The target is the ribonuclease P protein component from Planctomycetaceae.

Target sequence, numbered from its first residue: MTGSPNDPRRQNSSIKPFGFPSEHRIRSQQDFDAIYAAKQRAGDQNLLLFAIRNDLPQTRLGLSVSKKNGNAIKRARKKRLLREAFRLIRSQLPAGLDLIAIPRADQDGDLKGYQKSLKYLSQKLKRRLEQQSG

Starting nanobody, also numbered sequentially from its first residue rather than by an antibody scheme: QVQLQESGGGLVQAGGSLRLSCAASGSISDDAFMGWYRQAPGKQRELVAHSLGDIYILYADSVKGRFTISRDNAKNTVYLQMNSLKPEDTAVYYCNANVYDEDIGFIDYWGQGTQVTVSS

Co-folded model of the target and the binder:
């Protein structure tokens, strides 16, 4: 359940949005296409992660959870876990990246695993992107 | 190492169809882009279509709606179904595998190419 700032049900309570802010989300197909076109990717047992540099102060995340991951309930669970993992460790990630996270279909996934993979793979991809700029 | 072998090219009249095949040696993971590029005489090689497993497919604008890329994992083969062919599609078609490497990012493997000629 997501509460917006304009939701009339929000009164005097500590409300923390459970999604992540729009400035940290990749939404357009055009943005996804640009990331895939760069082909820069790295993977581990939990994720395949793509990255490109953006011109923003923050890192943004897009998700691609294929139908091989299971039914809608299982896919929604993986999306929620990835969003939560990103939210919790966003300050530890390199800034200025657009990421696509693709969870491995043959793994159930968990919050700590996704956190570890996001940190490790994003740092690896940052180093590669810096080498391309040199 | 990956080796790629194209087949299925040839001469066809405009409006006709061809199906290109690309057999890969060894297993290619779902993390690889597999696809087709083409090069006409005097022009640069250009992307025709590529896919990343079942996650993502991209077609060049000039072939959208006419060409379809597909993959048969059991045969380790990638196909390009080309319909409604035009003389402008005349080129050598190359199979490509872009396989990521943990240290350098990605490595491109290329086939030898197969000629497609579309007559008026």
């Amino acid at each position: 359940m997501t509460g917006s700032p304009n939701d009339p049900r929000r009164q005097n309570s500590s409300i923390k949005p459970f999604g992540f802010p729009s400035e940290h989300r990749i939404r357009s197909q055009q943005d996804f296409d640009a990331i895939y076109a760069a082909k820069q990717r790295a993977g581990d047992q939990n994720l395949l992660l793509f990255a490109i540099r953006n011109d923003l102060p923050q890192t943004r995340l897009g998700l691609s959870v294929s139908k091989k991951n299971g039914n809608a309930i299982k896919r929604a669970r993986k999306k929620r876990l990835l969003r939560e993992a990103f939210r919790l460790i966003r300050s530890q990630l390199p800034a200025g990246l657009d990421l696509i996270a693709i969870p491995r279909a043959d793994q159930d996934g968990d919050l700590k695993g996704y956190q570890k993979s996001l940190k490790y793979l994003s740092q690896k991809l940052k180093r590669r992107l810096e080498q391309q700029s040199g | 190492q990956v080796q790629l072998q194209e087949s299925g090219g040839g001469l066809v009249q405009a409006g006709g169809s061809l199906r290109l095949s690309c057999a890969a040696s060894g297993s290619i993971s779902d993390d690889a882009f597999m696809g087709w590029y083409r090069q006409a005489p005097g022009k640069q090689r250009e992307l025709v279509a590529h896919s990343l497993g079942d996650i993502y497919i991209l077609y060049a604008d000039s072939v959208k709606g006419r060409f379809t890329i597909s993959r048969d994992n059991a045969k380790n083969t990638v196909y390009l179904q080309m319909n409604s062919l035009k003389p402008e599609d005349t080129a050598v078609y190359y199979c490509n595998a872009n396989v990521y490497d943990e240290d350098i990012g990605f490595i491109d493997y290329w086939g030898q190419g197969t000629q497609v000629t579309v007559s008026s």

Every structure and every effect on binding described here is computed; none has been measured.

The first candidate carries two edits in CDR2, Leu52Phe and Tyr56Phe. In the starting design Leu52 lies against the target's Tyr36 and Phe50, while Tyr56 hydrogen-bonds to Asp33 and rests on Asp33 and Tyr36. The pair is more likely to bind, by the model, and becomes the best design so far. Phe52 now covers the target's Leu48 and Phe50, and Phe56 keeps Asp33 and Tyr36 and adds Ala37, though its hydrogen bond is gone. Larger nonpolar contact probably helps, but the two edits cannot be separated.

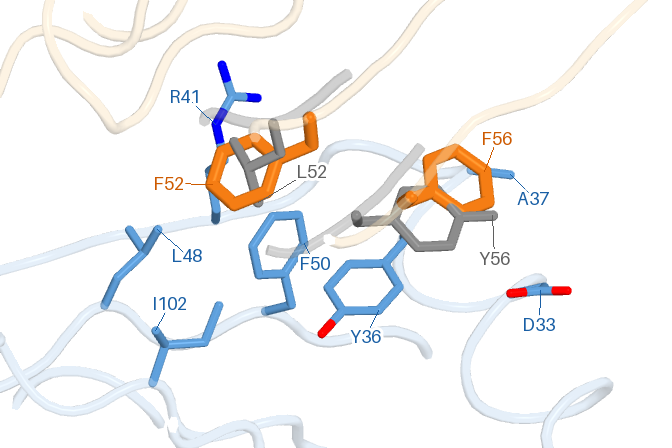
Close-up of Leu52Phe and Tyr56Phe, with the old side chains in gray, the new ones in orange and target residues including Tyr36, Leu48 and Phe50 in blue. In every panel, a dashed line is a polar contact in that particular model; a bond that most other predictions lack is treated as absent in the text.

The next candidate combines Leu58Gln in CDR2 with Phe106Gln in CDR3. Leu58 only grazes the target's Ala37; Phe106 lies across Gln40, Arg41 and Arg128. The calculation favors this candidate, and both edits are carried forward. Gln58 still only grazes Ala37, and Gln106 makes light contact with Lys39, Gln40 and Arg41. Nearby, the binder's Tyr100 exchanges a hydrogen bond to Lys124 for one to the backbone of Gly43, and the backbone of Glu102 now bonds to Lys124. A polar side chain may suit the polar and charged residues around position 106 better than Phe does, even with lighter contact.

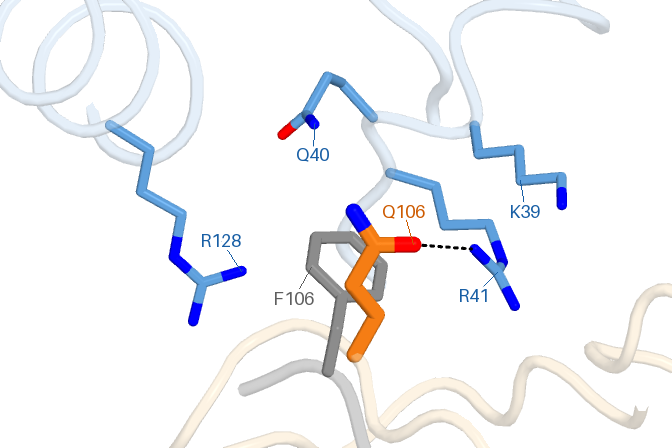
Close-up of Phe106Gln with the target's Lys39, Gln40, Arg41 and Arg128.

Asp30Leu in CDR1 and Tyr100Ser in CDR3 come next. Asp30 forms a salt bridge with the target's Lys68, and Tyr100 rests on Arg41, Ala42 and Gly43 while its side chain hydrogen-bonds to the Gly43 backbone. By the model, binding is about as likely as before, and the best design so far stays as it was. Leu30 finds no lasting partner, and Ser100 has only slight contact with Arg41. The binder's Glu102 trades its backbone hydrogen bond to Lys124 for a salt bridge with the same residue, which may offset part of the loss.

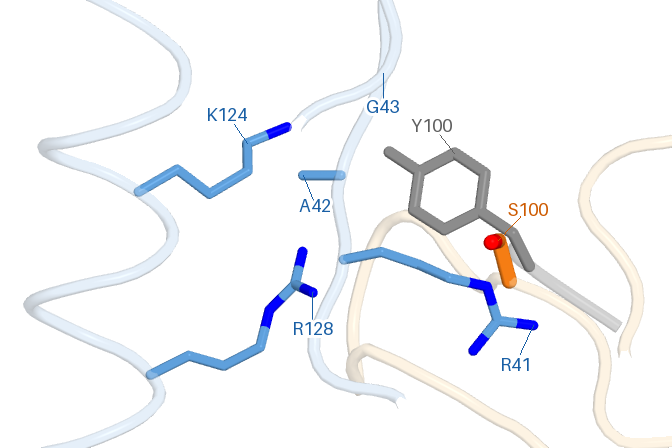
Close-up of Tyr100Ser with the target's Arg41, Ala42, Gly43, Lys124 and Arg128.

Another candidate tests Phe52Ile in CDR2 with Gln106Lys in CDR3. Phe52 covers the target's Leu48 and Phe50; Gln106 lightly meets Lys39, Gln40 and Arg41. This pair is disfavored by the calculation and is dropped. Ile52 keeps Phe50 but loses Leu48. Lys106 gains a hydrogen bond to the Ala38 backbone and lies against Lys39 and Gln40, yet it also brings a positive charge close to Lys39 and Arg41, a likely penalty.

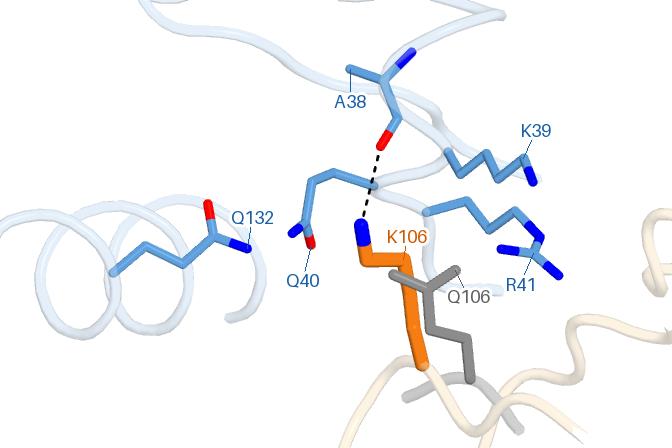
Close-up of Gln106Lys with target residues including Ala38, Lys39, Gln40 and Arg41.

Gly53Asp in CDR2 is then paired with Tyr100Leu in CDR3. Gly53 has no lasting contact with the target, whereas Tyr100 has the Arg41, Ala42 and Gly43 contacts described above. The model rates this candidate more likely to bind, and it becomes the best design so far. Asp53 forms a salt bridge with the target's Lys68. Leu100 keeps only Arg41, and the Glu102 backbone hydrogen bond to Lys124 disappears. The new pairing of opposite charges is the plausible gain, although Tyr100Leu is not tested apart from it.

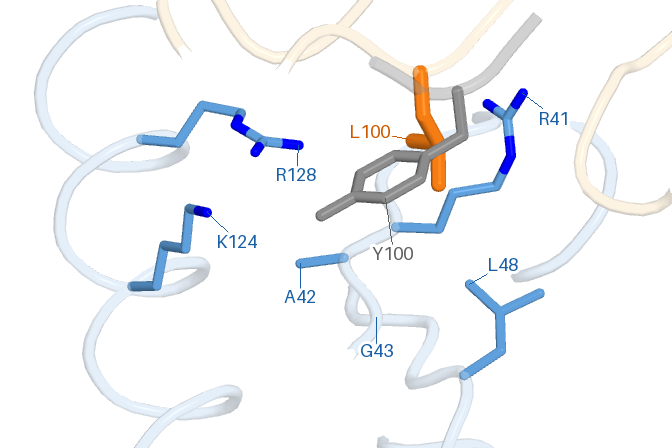
Close-up of Tyr100Leu with target residues including Arg41, Ala42, Gly43 and Lys124.

The following candidate changes Phe33Trp in CDR1 and His50Asn in CDR2. Phe33 lies among the target's Tyr36, Lys39, Arg41 and Phe50, and His50 both hydrogen-bonds to Lys39 and rests on it. The result is far less likely to bind, by the model, and neither edit is kept. Trp33 retains Tyr36 and Lys39 but loses Arg41 and Phe50; Asn50 only brushes Lys39. The bulkier Trp may be hard to accommodate, and the shorter Asn reaches Lys39 less well.

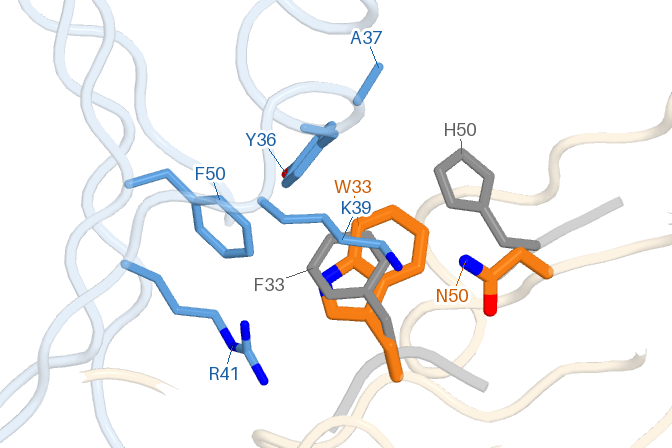
Close-up of Phe33Trp and His50Asn with the target's Tyr36, Ala37, Lys39, Arg41 and Phe50.

Phe33Gln and Phe56Met are tried together. Phe33 has the same four neighbors, and Phe56 rests on the target's Asp33, Tyr36 and Ala37. The calculation strongly disfavors the pair, and the best design so far is unchanged. Neither new side chain can be placed reliably, so its contacts cannot be read. Both edits remove an aromatic ring, which is a reasonable suspect.

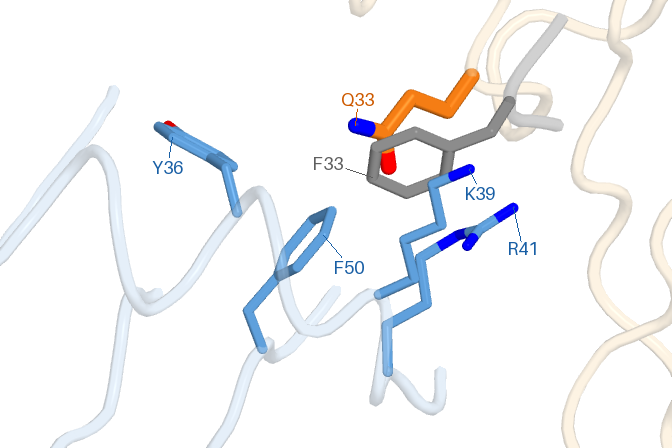
Close-up of Phe33Gln with the target's Tyr36, Lys39, Arg41 and Phe50.

Phe33Trp returns, now with Asn98Glu in CDR3. Asn98 lies against the target's Lys39 and hydrogen-bonds to Arg41 through both its backbone and its side chain. This candidate is far less likely to bind, by the model, and is set aside. Trp33 here keeps all four of Phe33's neighbors. Glu98 gains a salt bridge with Lys39 and keeps the backbone bond to Arg41, but loses the side-chain one. The contacts do not account for so large a drop.

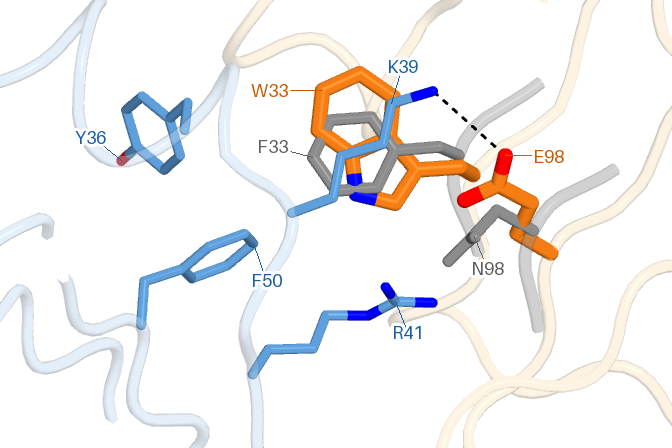
Close-up of Phe33Trp and Asn98Glu with the target's Tyr36, Lys39, Arg41 and Phe50.

Phe33Val and Phe56Asn replace the same two aromatic residues, whose contacts are as before. The pair is heavily disfavored by the calculation and goes no further. Val33 touches only Arg41. Asn56 hydrogen-bonds to the target's Tyr36 and Ser64 but gives up Asp33 and Ala37, and the salt bridge from Asp53 to Lys68 is lost. Val is probably too small to cover the surface that Phe33 covers.

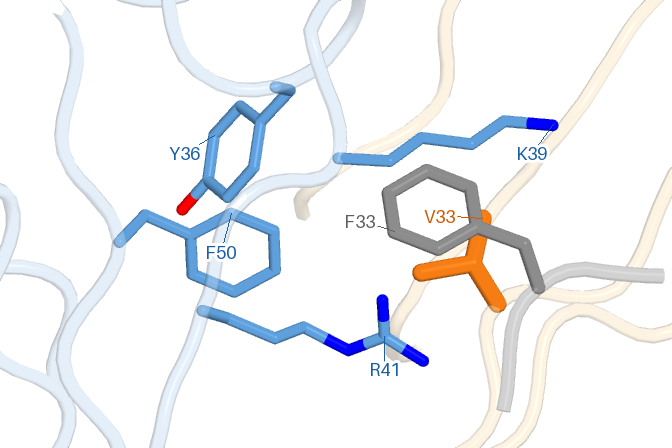
Close-up of Phe33Val with the target's Tyr36, Lys39, Arg41 and Phe50.

Asp31Tyr in CDR1 joins His50Tyr in CDR2. Asp31 forms a salt bridge with the target's Arg104, rests on Leu48 and hydrogen-bonds to Arg41 through its backbone; His50 contacts Lys39 as before. By the model the candidate is less likely to bind, so both original residues stay. Tyr31 preserves the backbone bond and lies against Leu48 and Arg104, but cannot form the salt bridge. Tyr50 still rests on Lys39 without the hydrogen bond, and the binder's Tyr37 loses its own bond to Lys39. Losing the negative charge opposite Arg104 is a likely contributor.

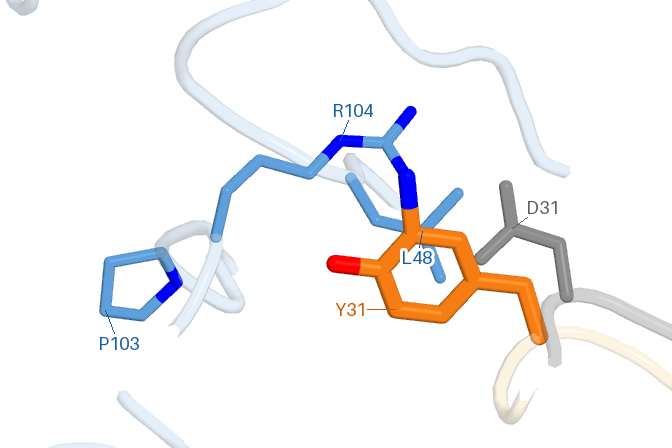
Close-up of Asp31Tyr with the target's Leu48, Pro103 and Arg104.

Phe33Tyr is paired with Gly105Thr in CDR3. Phe33 has its usual four neighbors, and Gly105 lightly meets the target's Arg128. The calculation sees essentially no difference, and the best design so far is retained. Tyr33 keeps all four neighbors and adds a hydrogen bond to the Tyr36 backbone, while Thr105 has no stable contact. The binder's Asp103 gains a salt bridge with Arg104, but Asn98 no longer rests on Lys39. Tyr keeps the aromatic ring, which may be why it is tolerated.

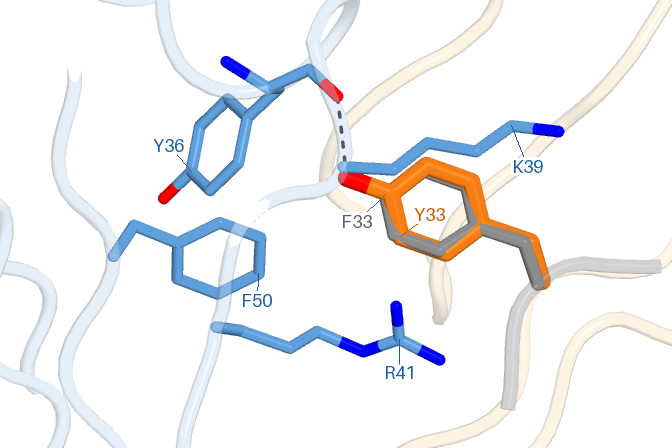
Close-up of Phe33Tyr with the target's Tyr36, Lys39, Arg41 and Phe50.

Phe56Tyr and Gln106Pro follow. Phe56 rests on the target's Asp33, Tyr36 and Ala37; Gln106 now lies against Lys39 and hydrogen-bonds to Arg41. The candidate is about equally likely to bind, by the model, and is not carried forward. Tyr56 keeps the same three neighbors, and Pro106 meets only Gln40. The retained aromatic contact at position 56 fits this near-tie, as may the return of the Glu102 backbone bond to Lys124.

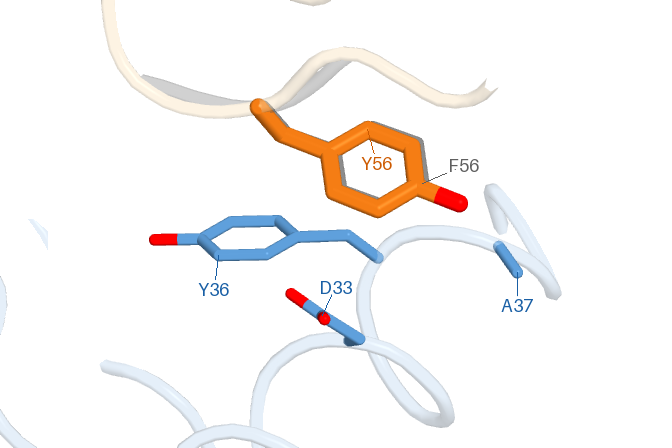
Close-up of Phe56Tyr with the target's Asp33, Tyr36 and Ala37.

Asn98Glu appears again, this time with Gly105Gln. Asn98 has its Lys39 contact and two hydrogen bonds to Arg41, and Gly105 its slight touch on Arg128. The pair is far less likely to bind, by the model, and is rejected. Glu98 keeps the backbone bond and forms a salt bridge with Arg41, but leaves Lys39; Gln105 has no stable contact. These changes do not explain the size of the loss.

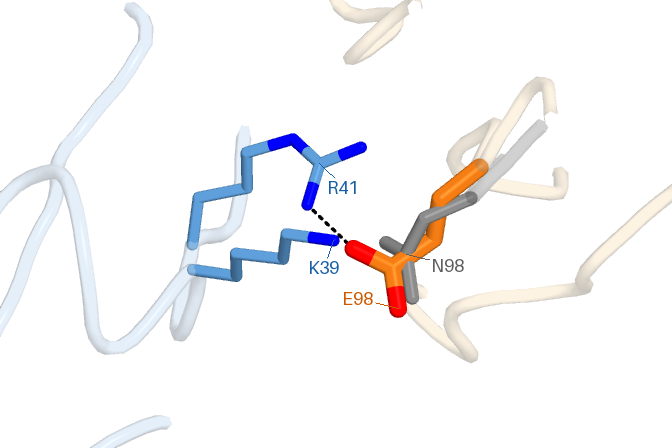
Close-up of Asn98Glu with the target's Lys39 and Arg41.

Asp31Leu and Phe33Trp alter neighboring parts of CDR1, where Asp31 holds Arg104, Leu48 and Arg41 and Phe33 its four neighbors. The calculation strongly disfavors them, and the best design so far stands. Leu31 still rests on Leu48 and Arg104, but both the salt bridge and the backbone bond are gone. Trp33 loses Arg41. An uncharged Leu cannot replace Asp opposite Arg104, which probably explains part of the drop.

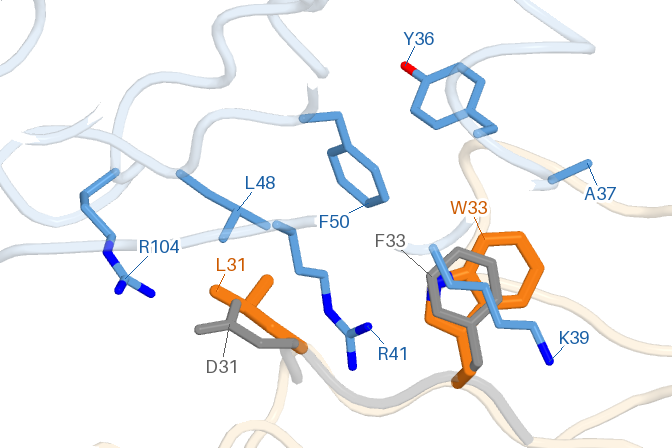
Close-up of Asp31Leu and Phe33Trp with target residues including Tyr36, Arg41, Leu48 and Arg104.

Gln58Pro and Gly105Ser affect two positions with only slight contacts, to the target's Ala37 and Arg128 respectively. This candidate is less likely to bind, by the model, and is not adopted. Neither new residue has a stable contact, while the binder's Gln106 gains a hydrogen bond to the Arg41 backbone. The contacts offer no clear reason for the decline.

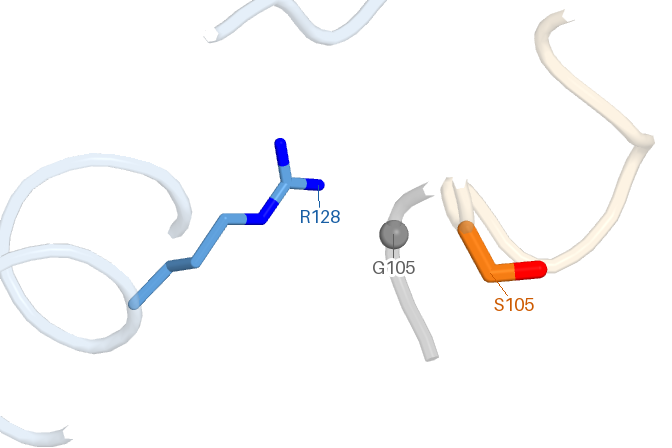
Close-up of Gly105Ser with the target's Arg128.

Phe33Glu is combined with Ile55Leu in CDR2. Phe33 sits among its four neighbors, and Ile55 rests on the target's Tyr36. The pair is strongly disfavored by the calculation and is discarded. Glu33 forms salt bridges with Lys39 and Arg41 and a hydrogen bond to Tyr36, while Leu55 shifts to Ser64, Ser66 and Ile102. Phe56 loses Asp33 and Ala37, and Tyr37 its bond to Lys39. A charged side chain beside Tyr36 and Phe50 is probably a poor exchange for an aromatic one, despite the salt bridges.

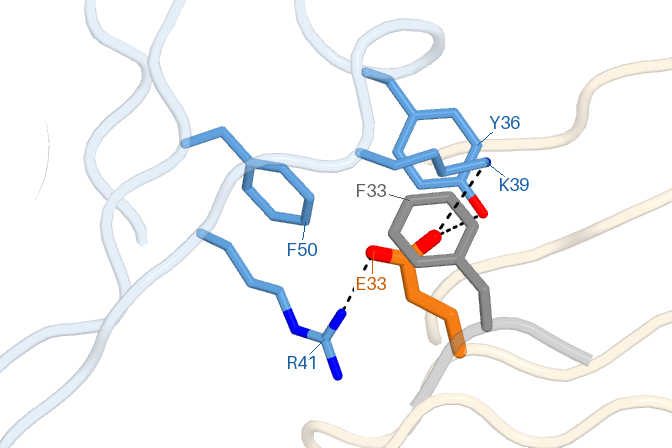
Close-up of Phe33Glu with the target's Tyr36, Lys39, Arg41 and Phe50.

The best design overall is therefore the one that gained Gly53Asp and Tyr100Leu on top of Leu52Phe, Tyr56Phe, Leu58Gln and Phe106Gln. By the model it is far more likely to bind than the starting nanobody.

Final sequence: QVQLQESGGGLVQAGGSLRLSCAASGSISDDAFMGWYRQAPGKQRELVAHSFDDIFIQYADSVKGRFTISRDNAKNTVYLQMNSLKPEDTAVYYCNANVLDEDIGQIDYWGQGTQVTVSS

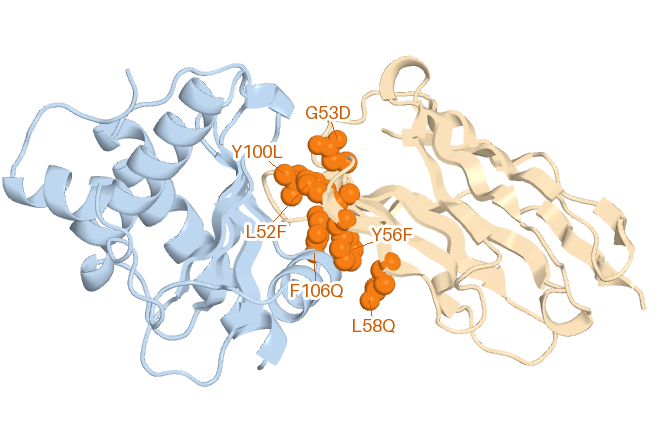
The whole final complex, with the target in pale blue, the binder in pale orange and the side chains that differ from the start as orange spheres.

The predictions favor a binder that sets aromatic side chains against the target's nonpolar patches and acidic ones opposite its basic residues. Position 33 calls for Phe or Tyr beside Tyr36, Lys39, Arg41 and Phe50; every candidate with Trp, Gln, Val or Glu there fares far worse, though always with a second edit. Phe at 52 suits Leu48 and Phe50, and Phe or Tyr at 56 suits Asp33, Tyr36 and Ala37. Asp31 is best kept for Arg104, and Asp53 is a promising partner for Lys68. His50 and Asn98 are also worth keeping: their replacements appear only in losing pairs, and Glu98 does so twice despite its new salt bridges. At 106, Gln is the safest choice, Pro seems tolerable, and Lys is doubtful so near Lys39 and Arg41. Leu100 belongs to a favored pair, but its own share is unknown, as are the separate effects at 55, 58 and 105. What to avoid, above all, is giving up the aromatic ring at 33 or enlarging it to Trp, and counting a new salt bridge as a gain without asking what it replaces.